Client: The target is UPF0235 protein TM1040_0696: MAKPKARDLADLRDLAQPGAQIAVRVTPKAAQNAVLRKRDEIKVLVTTVPEGGKANADVVALLSRALGVSPSRLTLLRGATSRDKVFLVTAP

The starting antibody Fv, with each chain numbered sequentially: VH: QITLKESGPTLVKPTQTLTLTCTFSGFSLTTDGWGVSWIRQPPGKALEWLASISSSDKKDYNPSLKSRLTVTKDTSKNQVVLTMTNMDPVDTATYYCARESYMEFDYWGQGTLVTVSS VL: DIQMTQSPSSLSTSVGDRVTITCRASQDIYEVLAWYQQKPGKAPKLLIYDASTLHSGVASRFSGSGSGTDFTFTISSLQPEDVATYFCQQGYSYSPTFGQGTKLEIK

The predicted pose of the binder on its target:
């Protein structure tokens, strides 16, 4: 996955507490990779075609970068095959 | 089943303050991640977004109307209240409340027409 | 403020025809665009979100496409019940804005 431009990656570092649950809505087949934030709502745009678990890796890569945590600290709690996903931020 | 309903006065005089209540069911504004927005539509004209309030009590207002608008919620009653000061005949419109998620409005009330005249 | 310019403002066509409505944003809004149908005397109904995703229960003859600033809404084969006004709406900013609408009528 190509590195997103700074303007396409919202700063989510304030949400990165261990134990936090991060709800996102995923837009697959987007024109570009991005993380957008409005109030309490986070959209993750991926260029990847939605194919079960394959799109999840791209979401984890984008979301972890926006949160400022390693990808290994994100655990998918809900929405493996849904556009609406919830991730747990685990301890370092 | 998700429903929303607007209630309040249908006739208001110029300079008065309008207070509208949105009563909703089938979701909550406590922990569900939903919001409620107020949107109006003057007769024969485009929709205009007025205000939003989220489950975390974050509020957003249309910048052109911000000084006249206040939105609050009562989560125990499943209500959202809009207050709009200094009403003018140009504010005559149908006022809707709608459920909001990701700045999309998936369920709307039937609307209430508010007429502002002497 | 993000302006949404919708075209055409009205359209009169026949049952079975393909209908195309366009919407242009004054700045890049990615895919954060919705389409609504409003029948006379009724509240708007969400048809499409994220530019191309059909809302639950929406007929498959409705579709949307586009990203960035240019968006298209299509009815593949117009039905009598599709007489309505159609609106686009950007949800990218903290101040969502709507297009002026396209009034669709049947000849």
């Amino acid at each position: 996955m190509a590195k997103p431009k700074a303007r396409d990656l919202a700063d989510l570092r304030d949400l990165a507490q261990p134990g936090a649950q991060i709800a996102v809505r995923v837009t697959p087949k987007a024109a570009q990779n991005a993380v957008l934030r409005k109030r309490d709502e986070i959209k993750v745009l991926v260029t990847t075609v939605p194919e079960g678990g394959k799109a999840n890796a791209d979401v984890v890569a984008l979301l972890s970068r926006a949160l400022g945590v390693s990808p290994s600290r994100l655990t998918l709690l809900r929405g493996a095959t849904s556009r609406d996903k919830v991730f747990l931020v685990t301890a370092p | 089943q998700i429903t929303l309903k607007e209630s309040g006065p249908t006739l208001v005089k110029p300079t008065q303050t309008l207070t509208l209540t949105c009563t909703f069911s089938g979701f909550s504004l406590t922990t569900d991640g939903w919001g409620v927005s107020w949107i109006r539509q003057p007769p024969g004209k485009a929709l205009e977004w007025l205000a939003s309030i989220s489950s975390s009590d974050k509020k957003d207002y249309n910048p052109s109307l911000k000084s006249r608008l206040t939105v609050t919620k009562d989560t125990s009653k499943n209500q959202v209240v809009l207050t709009m000061t200094n009403m003018d005949p140009v504010d005559t419109a149908t006022y809707y409340c709608a459920r909001e998620s990701y700045m999309e409005f998936d369920y709307w009330g039937q609307g209430t027409l508010v007429t502002v005249s002497s | 403020d993000i302006q949404m310019t919708q075209s055409p403002s009205s359209l009169s066509t026949s049952v079975g025809d393909r209908v195309t409505i366009t919407c242009r944003a004054s700045q890049d809004i990615y895919e954060v665009l919705a389409w609504y149908q409003q029948k006379p005397g009724k509240a708007p109904k969400l048809l499409i979100y994220d530019a191309s995703t059909l809302h639950s229960g929406v007929a498959s003859r409705f579709s949307g496409s586009g990203s960035g600033t240019d968006f298209t809404f299509t009815i593949s084969s117009l039905q009598p019940e599709d007489v309505a006004t159609y609106f686009c709406q950007q949800g990218y900013s903290y101040s969502p804005t709507f297009g002026q609408g396209t009034k669709l009528e049947i000849k």

Consultant: All structures and binding outcomes here are computed predictions, not measurements.

Client: Does VH Ser56Lys/VL Tyr94Thr strengthen binding over the start?

Consultant: Yes, predicted binding is far stronger, making this the current lead. VH Lys56 loses serine's hydrogen bond to target Asp40, and VH Lys58 its salt bridge there. VL Thr94 gives up packing against target Lys38 and Arg39 but still hydrogen-bonds to Arg39, which gains contacts with VH Ser52, Asp60 and Met103. Removing the ring may let that arginine settle against VH.

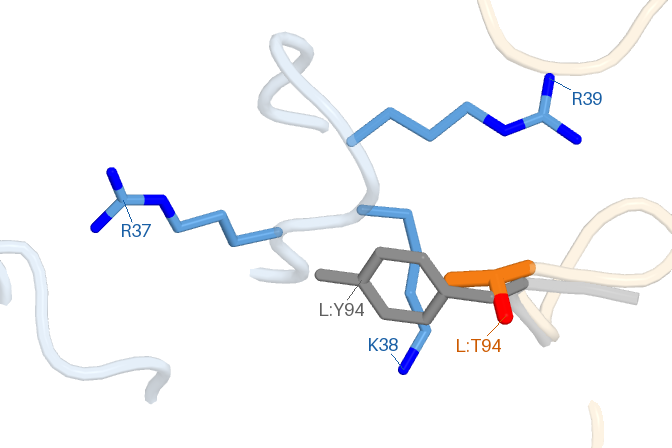
VL Tyr94Thr near target Lys38 and Arg39, with the old side chain gray, the new orange and target residues blue. These views use one predicted model apiece and draw its polar contacts as dashes; only those that persist from model to model count as bonds in the text.

Client: Would it bind better or worse after VH Lys56Tyr/VL Tyr92Asn?

Consultant: Far worse, the prediction says, with no reliable placement. VH Lys56 has no steady contact to lose, whereas VL Tyr92 rests against target Leu36, which small, polar asparagine probably covers poorly.

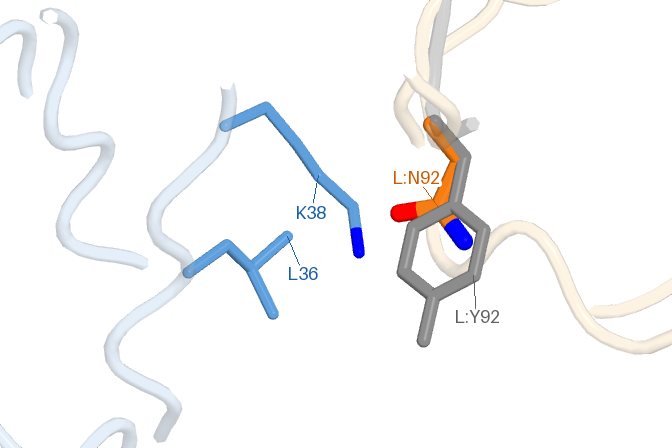
VL Tyr92Asn, overlaid on the lead's pose, near target Leu36 and Lys38.

Client: Give me a call on VH Tyr102Arg/VL Asp50Asn: keep, cut or indifferent?

Consultant: Cut; predicted binding worsens. VH Tyr102 lies against target Val24, Arg25, Glu41 and Lys43. Arginine pairs with target Glu41 and Asp84 but brings positive charge beside Arg25. Neutral VL Asn50 forfeits salt bridges to target Lys43 and Arg83. Both edits may suit this basic patch poorly.

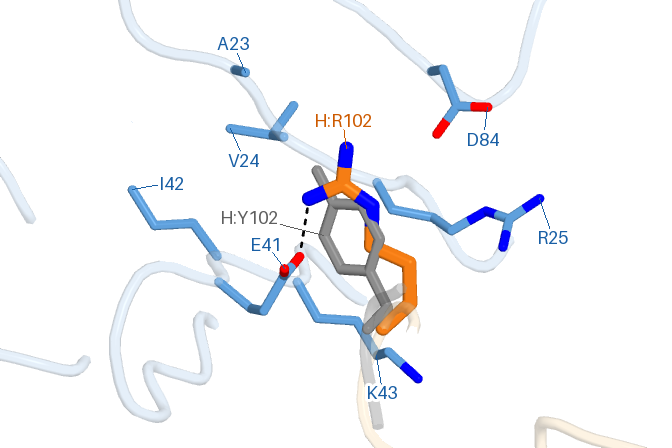
VH Tyr102Arg among target Arg25, Glu41, Lys43 and Asp84.

Client: Following VH Tyr102Val/VL Tyr30Trp/VL Glu31Asp, how does it compare with the current lead?

Consultant: It is predicted to bind far worse. VH Val102 loses packing against target Val24 and Lys43 and the backbone bond to Glu41. VL Trp30 retains tyrosine's packing without its hydrogen bond to target Asp8. VL Asp31 leaves target Ala30 and Ala31 for Thr27 and Lys43.

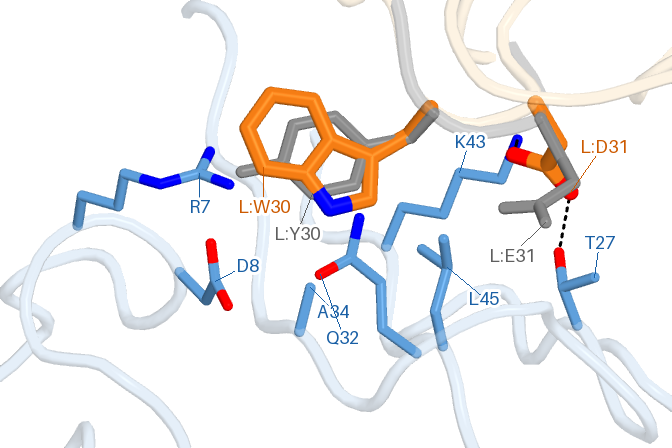
VL Tyr30Trp/Glu31Asp near target Asp8, Thr27 and Lys43.

Client: In the model, does VH Tyr102Gln/Met103Tyr tighten or loosen the complex?

Consultant: It greatly loosens the modelled complex, leaving the pose uncertain. Glutamine removes the ring beside target Arg25, and rigid tyrosine may fit poorly where flexible methionine meets target Lys38 and Arg39.

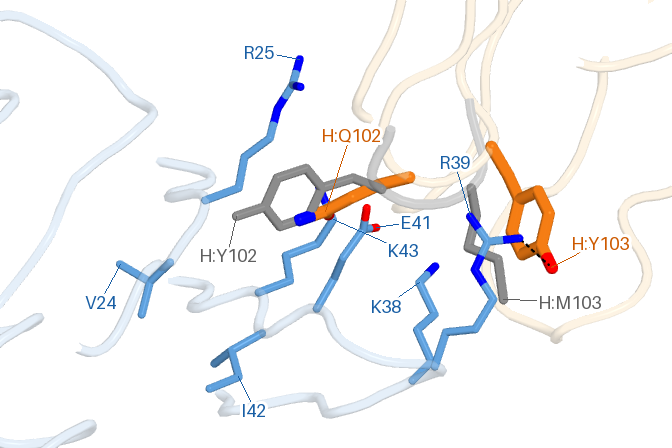
VH Tyr102Gln/Met103Tyr with target Arg25, Lys38, Arg39 and Glu41.

Client: Does VH Lys58His/VL Val32Ile/VL Tyr92Trp bring stronger binding?

Consultant: No, predicted binding weakens sharply, and no dependable pose emerges. In the lead, VH Lys58 only grazes target Asp40, while VL Val32 and Tyr92 meet target Lys43 and Leu36, respectively. Enlarging both VL residues may crowd the interface.

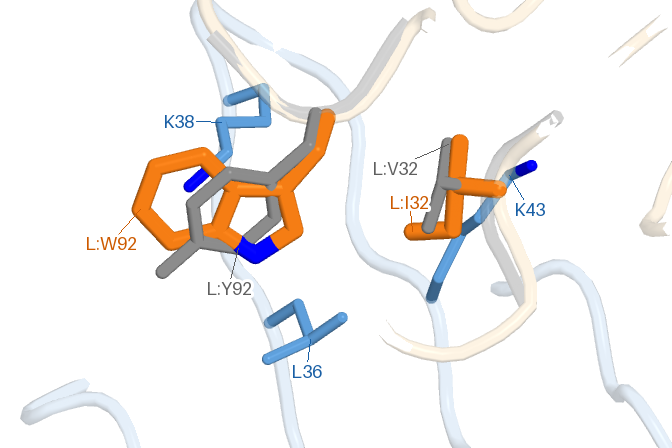
VL Val32Ile/Tyr92Trp beside target Leu36, Lys38 and Lys43.

Client: Would binding be better or worse after VH Ser101Val/VL Tyr30Ile/VL Glu31Asn?

Consultant: Worse, by prediction. VL Tyr30 hydrogen-bonds to target Asp8 and covers Gln32, Ala34, Leu36 and Leu45; isoleucine, shorter and without a hydroxyl, reaches only Arg7 and Leu45. VL Asn31 loses the bond to target Ala31's backbone. VH position 101 remains peripheral.

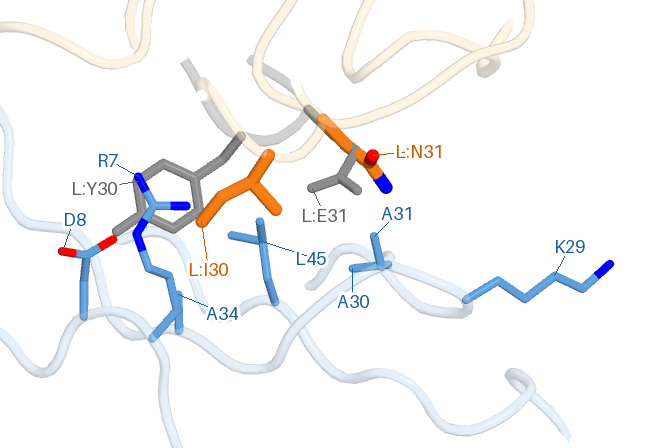
VL Tyr30Ile/Glu31Asn near target Arg7, Asp8, Ala31 and Leu45.

Client: Keep, cut or indifferent on VL Tyr30His/Glu31Phe?

Consultant: Cut; expected binding is far worse. The new pose is unreliable, but histidine probably cannot span target Asp8 and Leu45 as tyrosine does, and phenylalanine's side chain cannot replace glutamate's hydrogen bond to target Ala31.

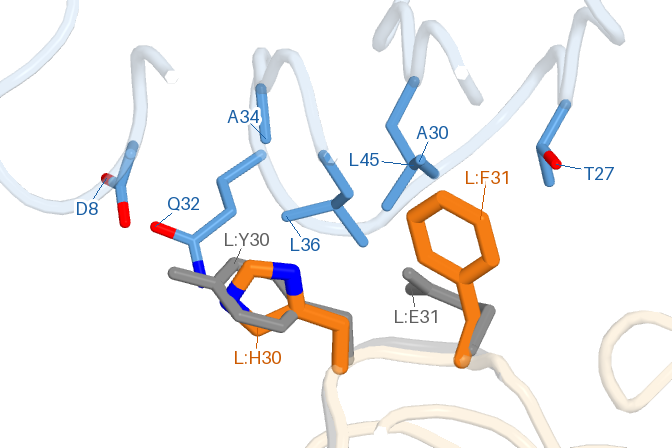
VL Tyr30His/Glu31Phe, overlaid on the lead's pose, near target Asp8, Ala30 and Leu45.

Client: How does VH Asp60Ser/VL Tyr49Trp compare with the current lead?

Consultant: It binds worse in the model. VH Ser60 reduces a salt bridge with target Arg39 to a hydrogen bond. VL Trp49, in the framework, still touches target Arg83 but loses tyrosine's hydrogen bond. Either loss could matter.

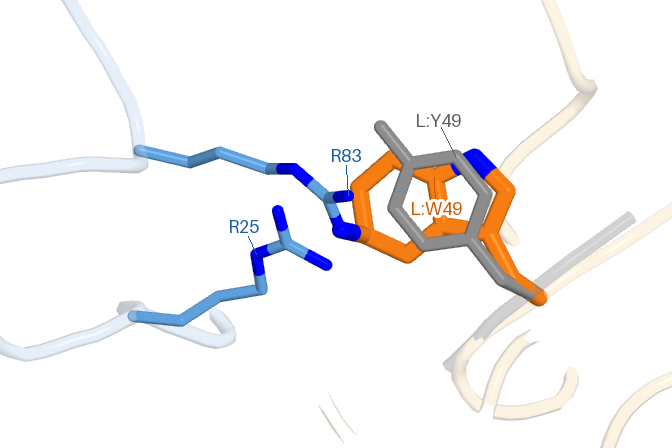
VL Tyr49Trp with target Arg25 and Arg83.

Client: Does VH Lys58Leu/Tyr102Phe tighten or loosen the complex?

Consultant: It loosens the modelled complex. Phenylalanine preserves most of tyrosine's contacts, and leucine adds packing against target Arg39 and Asp40. However, that arginine loses contacts with VH Ser52, VH Met103 and VL Thr94, so the missing hydroxyl need not be the cause.

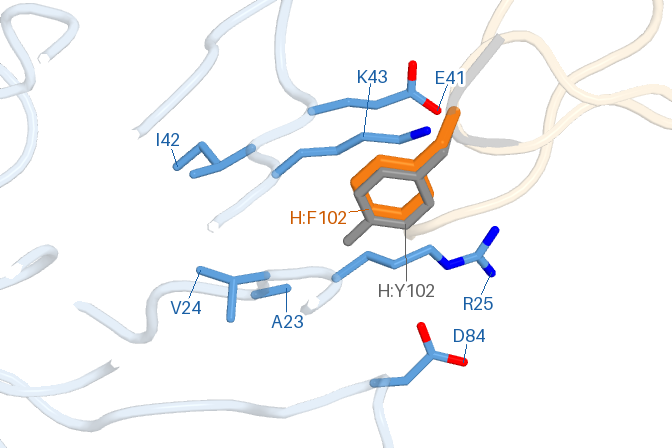
VH Tyr102Phe among target Arg25, Glu41, Ile42 and Lys43.

Client: Does VH Trp34Ile/Lys56Glu/Glu104Gln strengthen binding?

Consultant: No, computed binding is far weaker, without a trustworthy pose. Of the replaced residues, only VH Glu104 has steady contacts: salt bridges to target Arg25 and Lys43. Neutralizing it is the likeliest cost.

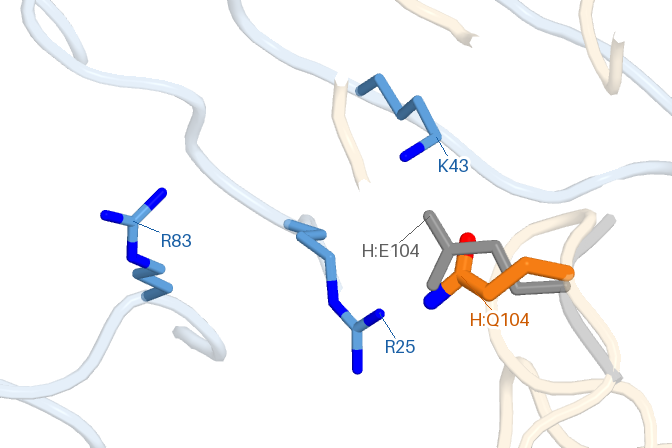
VH Glu104Gln near target Arg25, Lys43 and Arg83.

Client: Better or worse after VH Met103Tyr/VL Val32Trp?

Consultant: Worse, the model suggests, and the pose shifts. VL Trp32 extends valine's contact with target Lys43 to Thr27, Leu36 and Leu45, while VH Tyr103 leaves target Lys38 and Arg39 for Arg7. The added bulk may force the rearrangement.

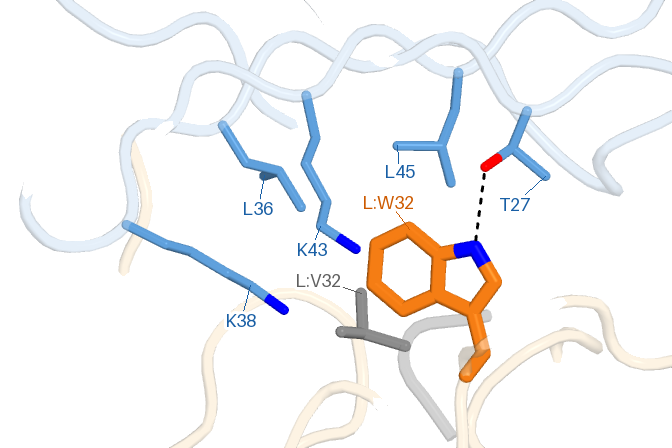
VL Val32Trp among target Thr27, Leu36, Lys43 and Leu45.

Client: Your call on VH Asp32Pro/Ser101Leu?

Consultant: Keep; predicted binding improves, and this becomes the current lead. Proline brushes target Gln21 and Ala23, where aspartate has no steady contact; leucine, like serine, only skims target Arg25 and Glu41. VH Lys56 and Lys58 gain packing while VH Tyr102 loses some. The contacts don't clearly explain this round.

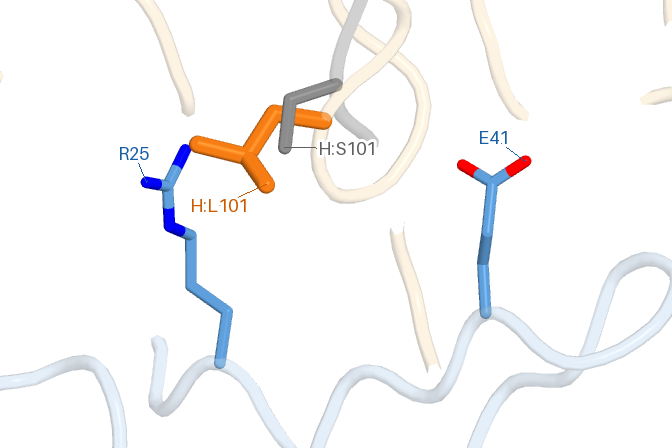
VH Ser101Leu beside target Arg25 and Glu41.

Client: Following VH Trp34Ile/VH Lys56Ser/VL Pro96Asp, how does binding compare?

Consultant: It is predicted to be better, so this takes over as the current lead. VH Ser56 hydrogen-bonds to target Asp40, which lysine merely leans against. VL Asp96 turns proline's glancing contact with target Lys38 into a salt bridge. Both plausibly help, though neither is isolated. VH position 34 makes no steady contact either way.

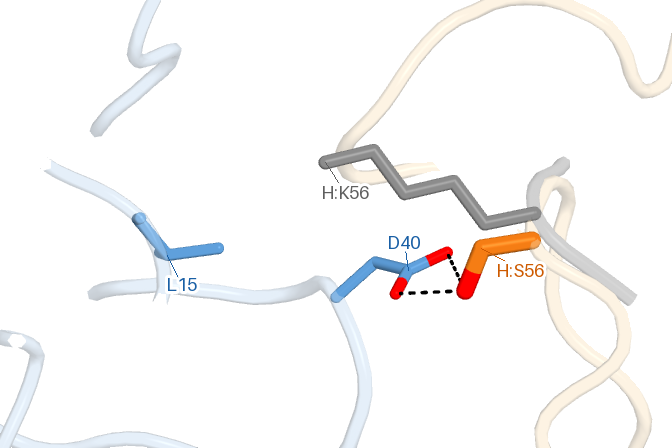
VH Lys56Ser near target Leu15 and Asp40.

Client: Does VH Gly33Asp/VH Lys58Gln/VL Ser93Gln tighten or loosen the complex?

Consultant: Neither; modelled binding is about the same. VH Asp33 adds contact with target Ala23. VH Gln58 trades a salt bridge to target Asp40 for a hydrogen bond but removes positive charge near Arg37, perhaps an even exchange. VL Gln93 retains the backbone bond to target Lys38.

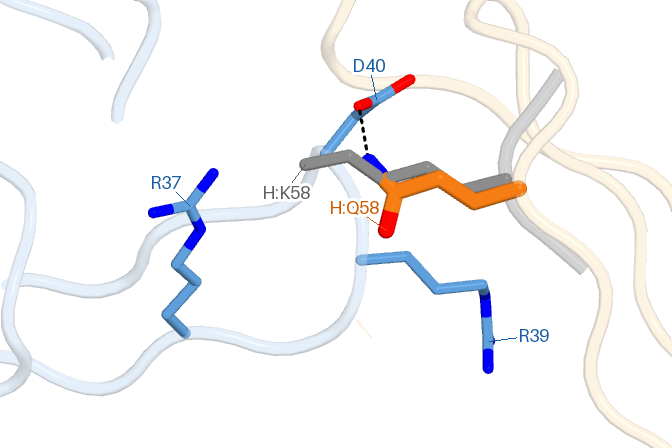
VH Lys58Gln beside target Arg37, Arg39 and Asp40.

Client: Does VH Gly33Arg/VL Asp28Gln bring stronger binding?

Consultant: No; predicted binding roughly matches the lead. VH Arg33 reaches beyond glycine to lie against target Ala23, Asp40 and Ile42. Lost salt bridges, from VL Asp28 to target Arg7 and VL Asp50 to target Arg83, may offset that.

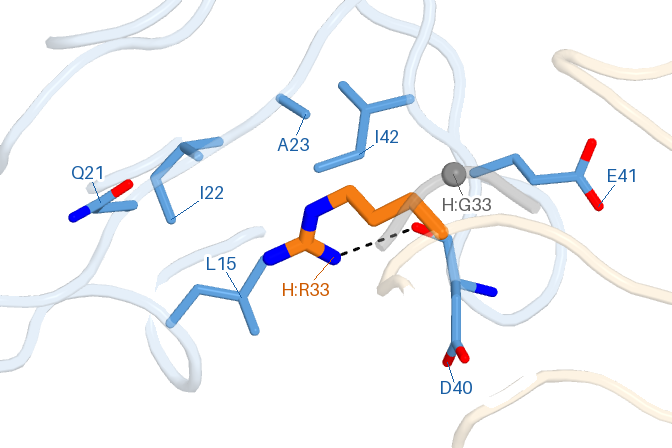
VH Gly33Arg near target Ala23, Asp40 and Ile42.

Client: Which design ranks best overall?

Consultant: The one carrying VH Asp32Pro/Trp34Ile/Ser101Leu and VL Tyr94Thr/Pro96Asp, with VH position 56 back at serine. It is predicted to bind far better than the start: VH: QITLKESGPTLVKPTQTLTLTCTFSGFSLTTPGIGVSWIRQPPGKALEWLASISSSDKKDYNPSLKSRLTVTKDTSKNQVVLTMTNMDPVDTATYYCARELYMEFDYWGQGTLVTVSS VL: DIQMTQSPSSLSTSVGDRVTITCRASQDIYEVLAWYQQKPGKAPKLLIYDASTLHSGVASRFSGSGSGTDFTFTISSLQPEDVATYFCQQGYSTSDTFGQGTKLEIK

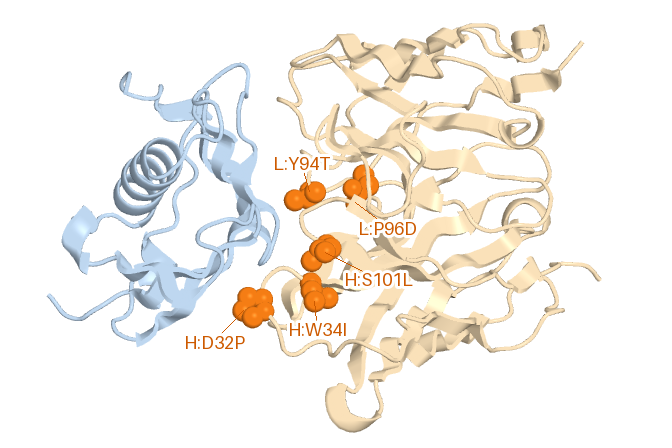
The whole final complex, target pale blue and binder pale orange, with side chains that differ from the start as orange spheres.

Client: What does this target want from a binder?

Consultant: The predictions favor acidic partners for its basic residues: VH Asp60 for target Arg39, VH Glu104 for target Arg25 and Lys43, VL Asp50 for target Lys43 and Arg83, and VL Asp96 for target Lys38. They favor tyrosines at VH 102, beside target Arg25, and at VL 30 and 92, around target Leu36. Small hydroxyl-bearing residues appear to suit VH 54 to 56, by target Asp40, and VL 94, while flexible methionine fits VH 103.

They disfavor designs that neutralize VH Asp60, VH Glu104 or VL Asp50, replace those tyrosines, or enlarge VL Val32 or VH Met103. Every round combines edits, so each single-position preference remains an inference.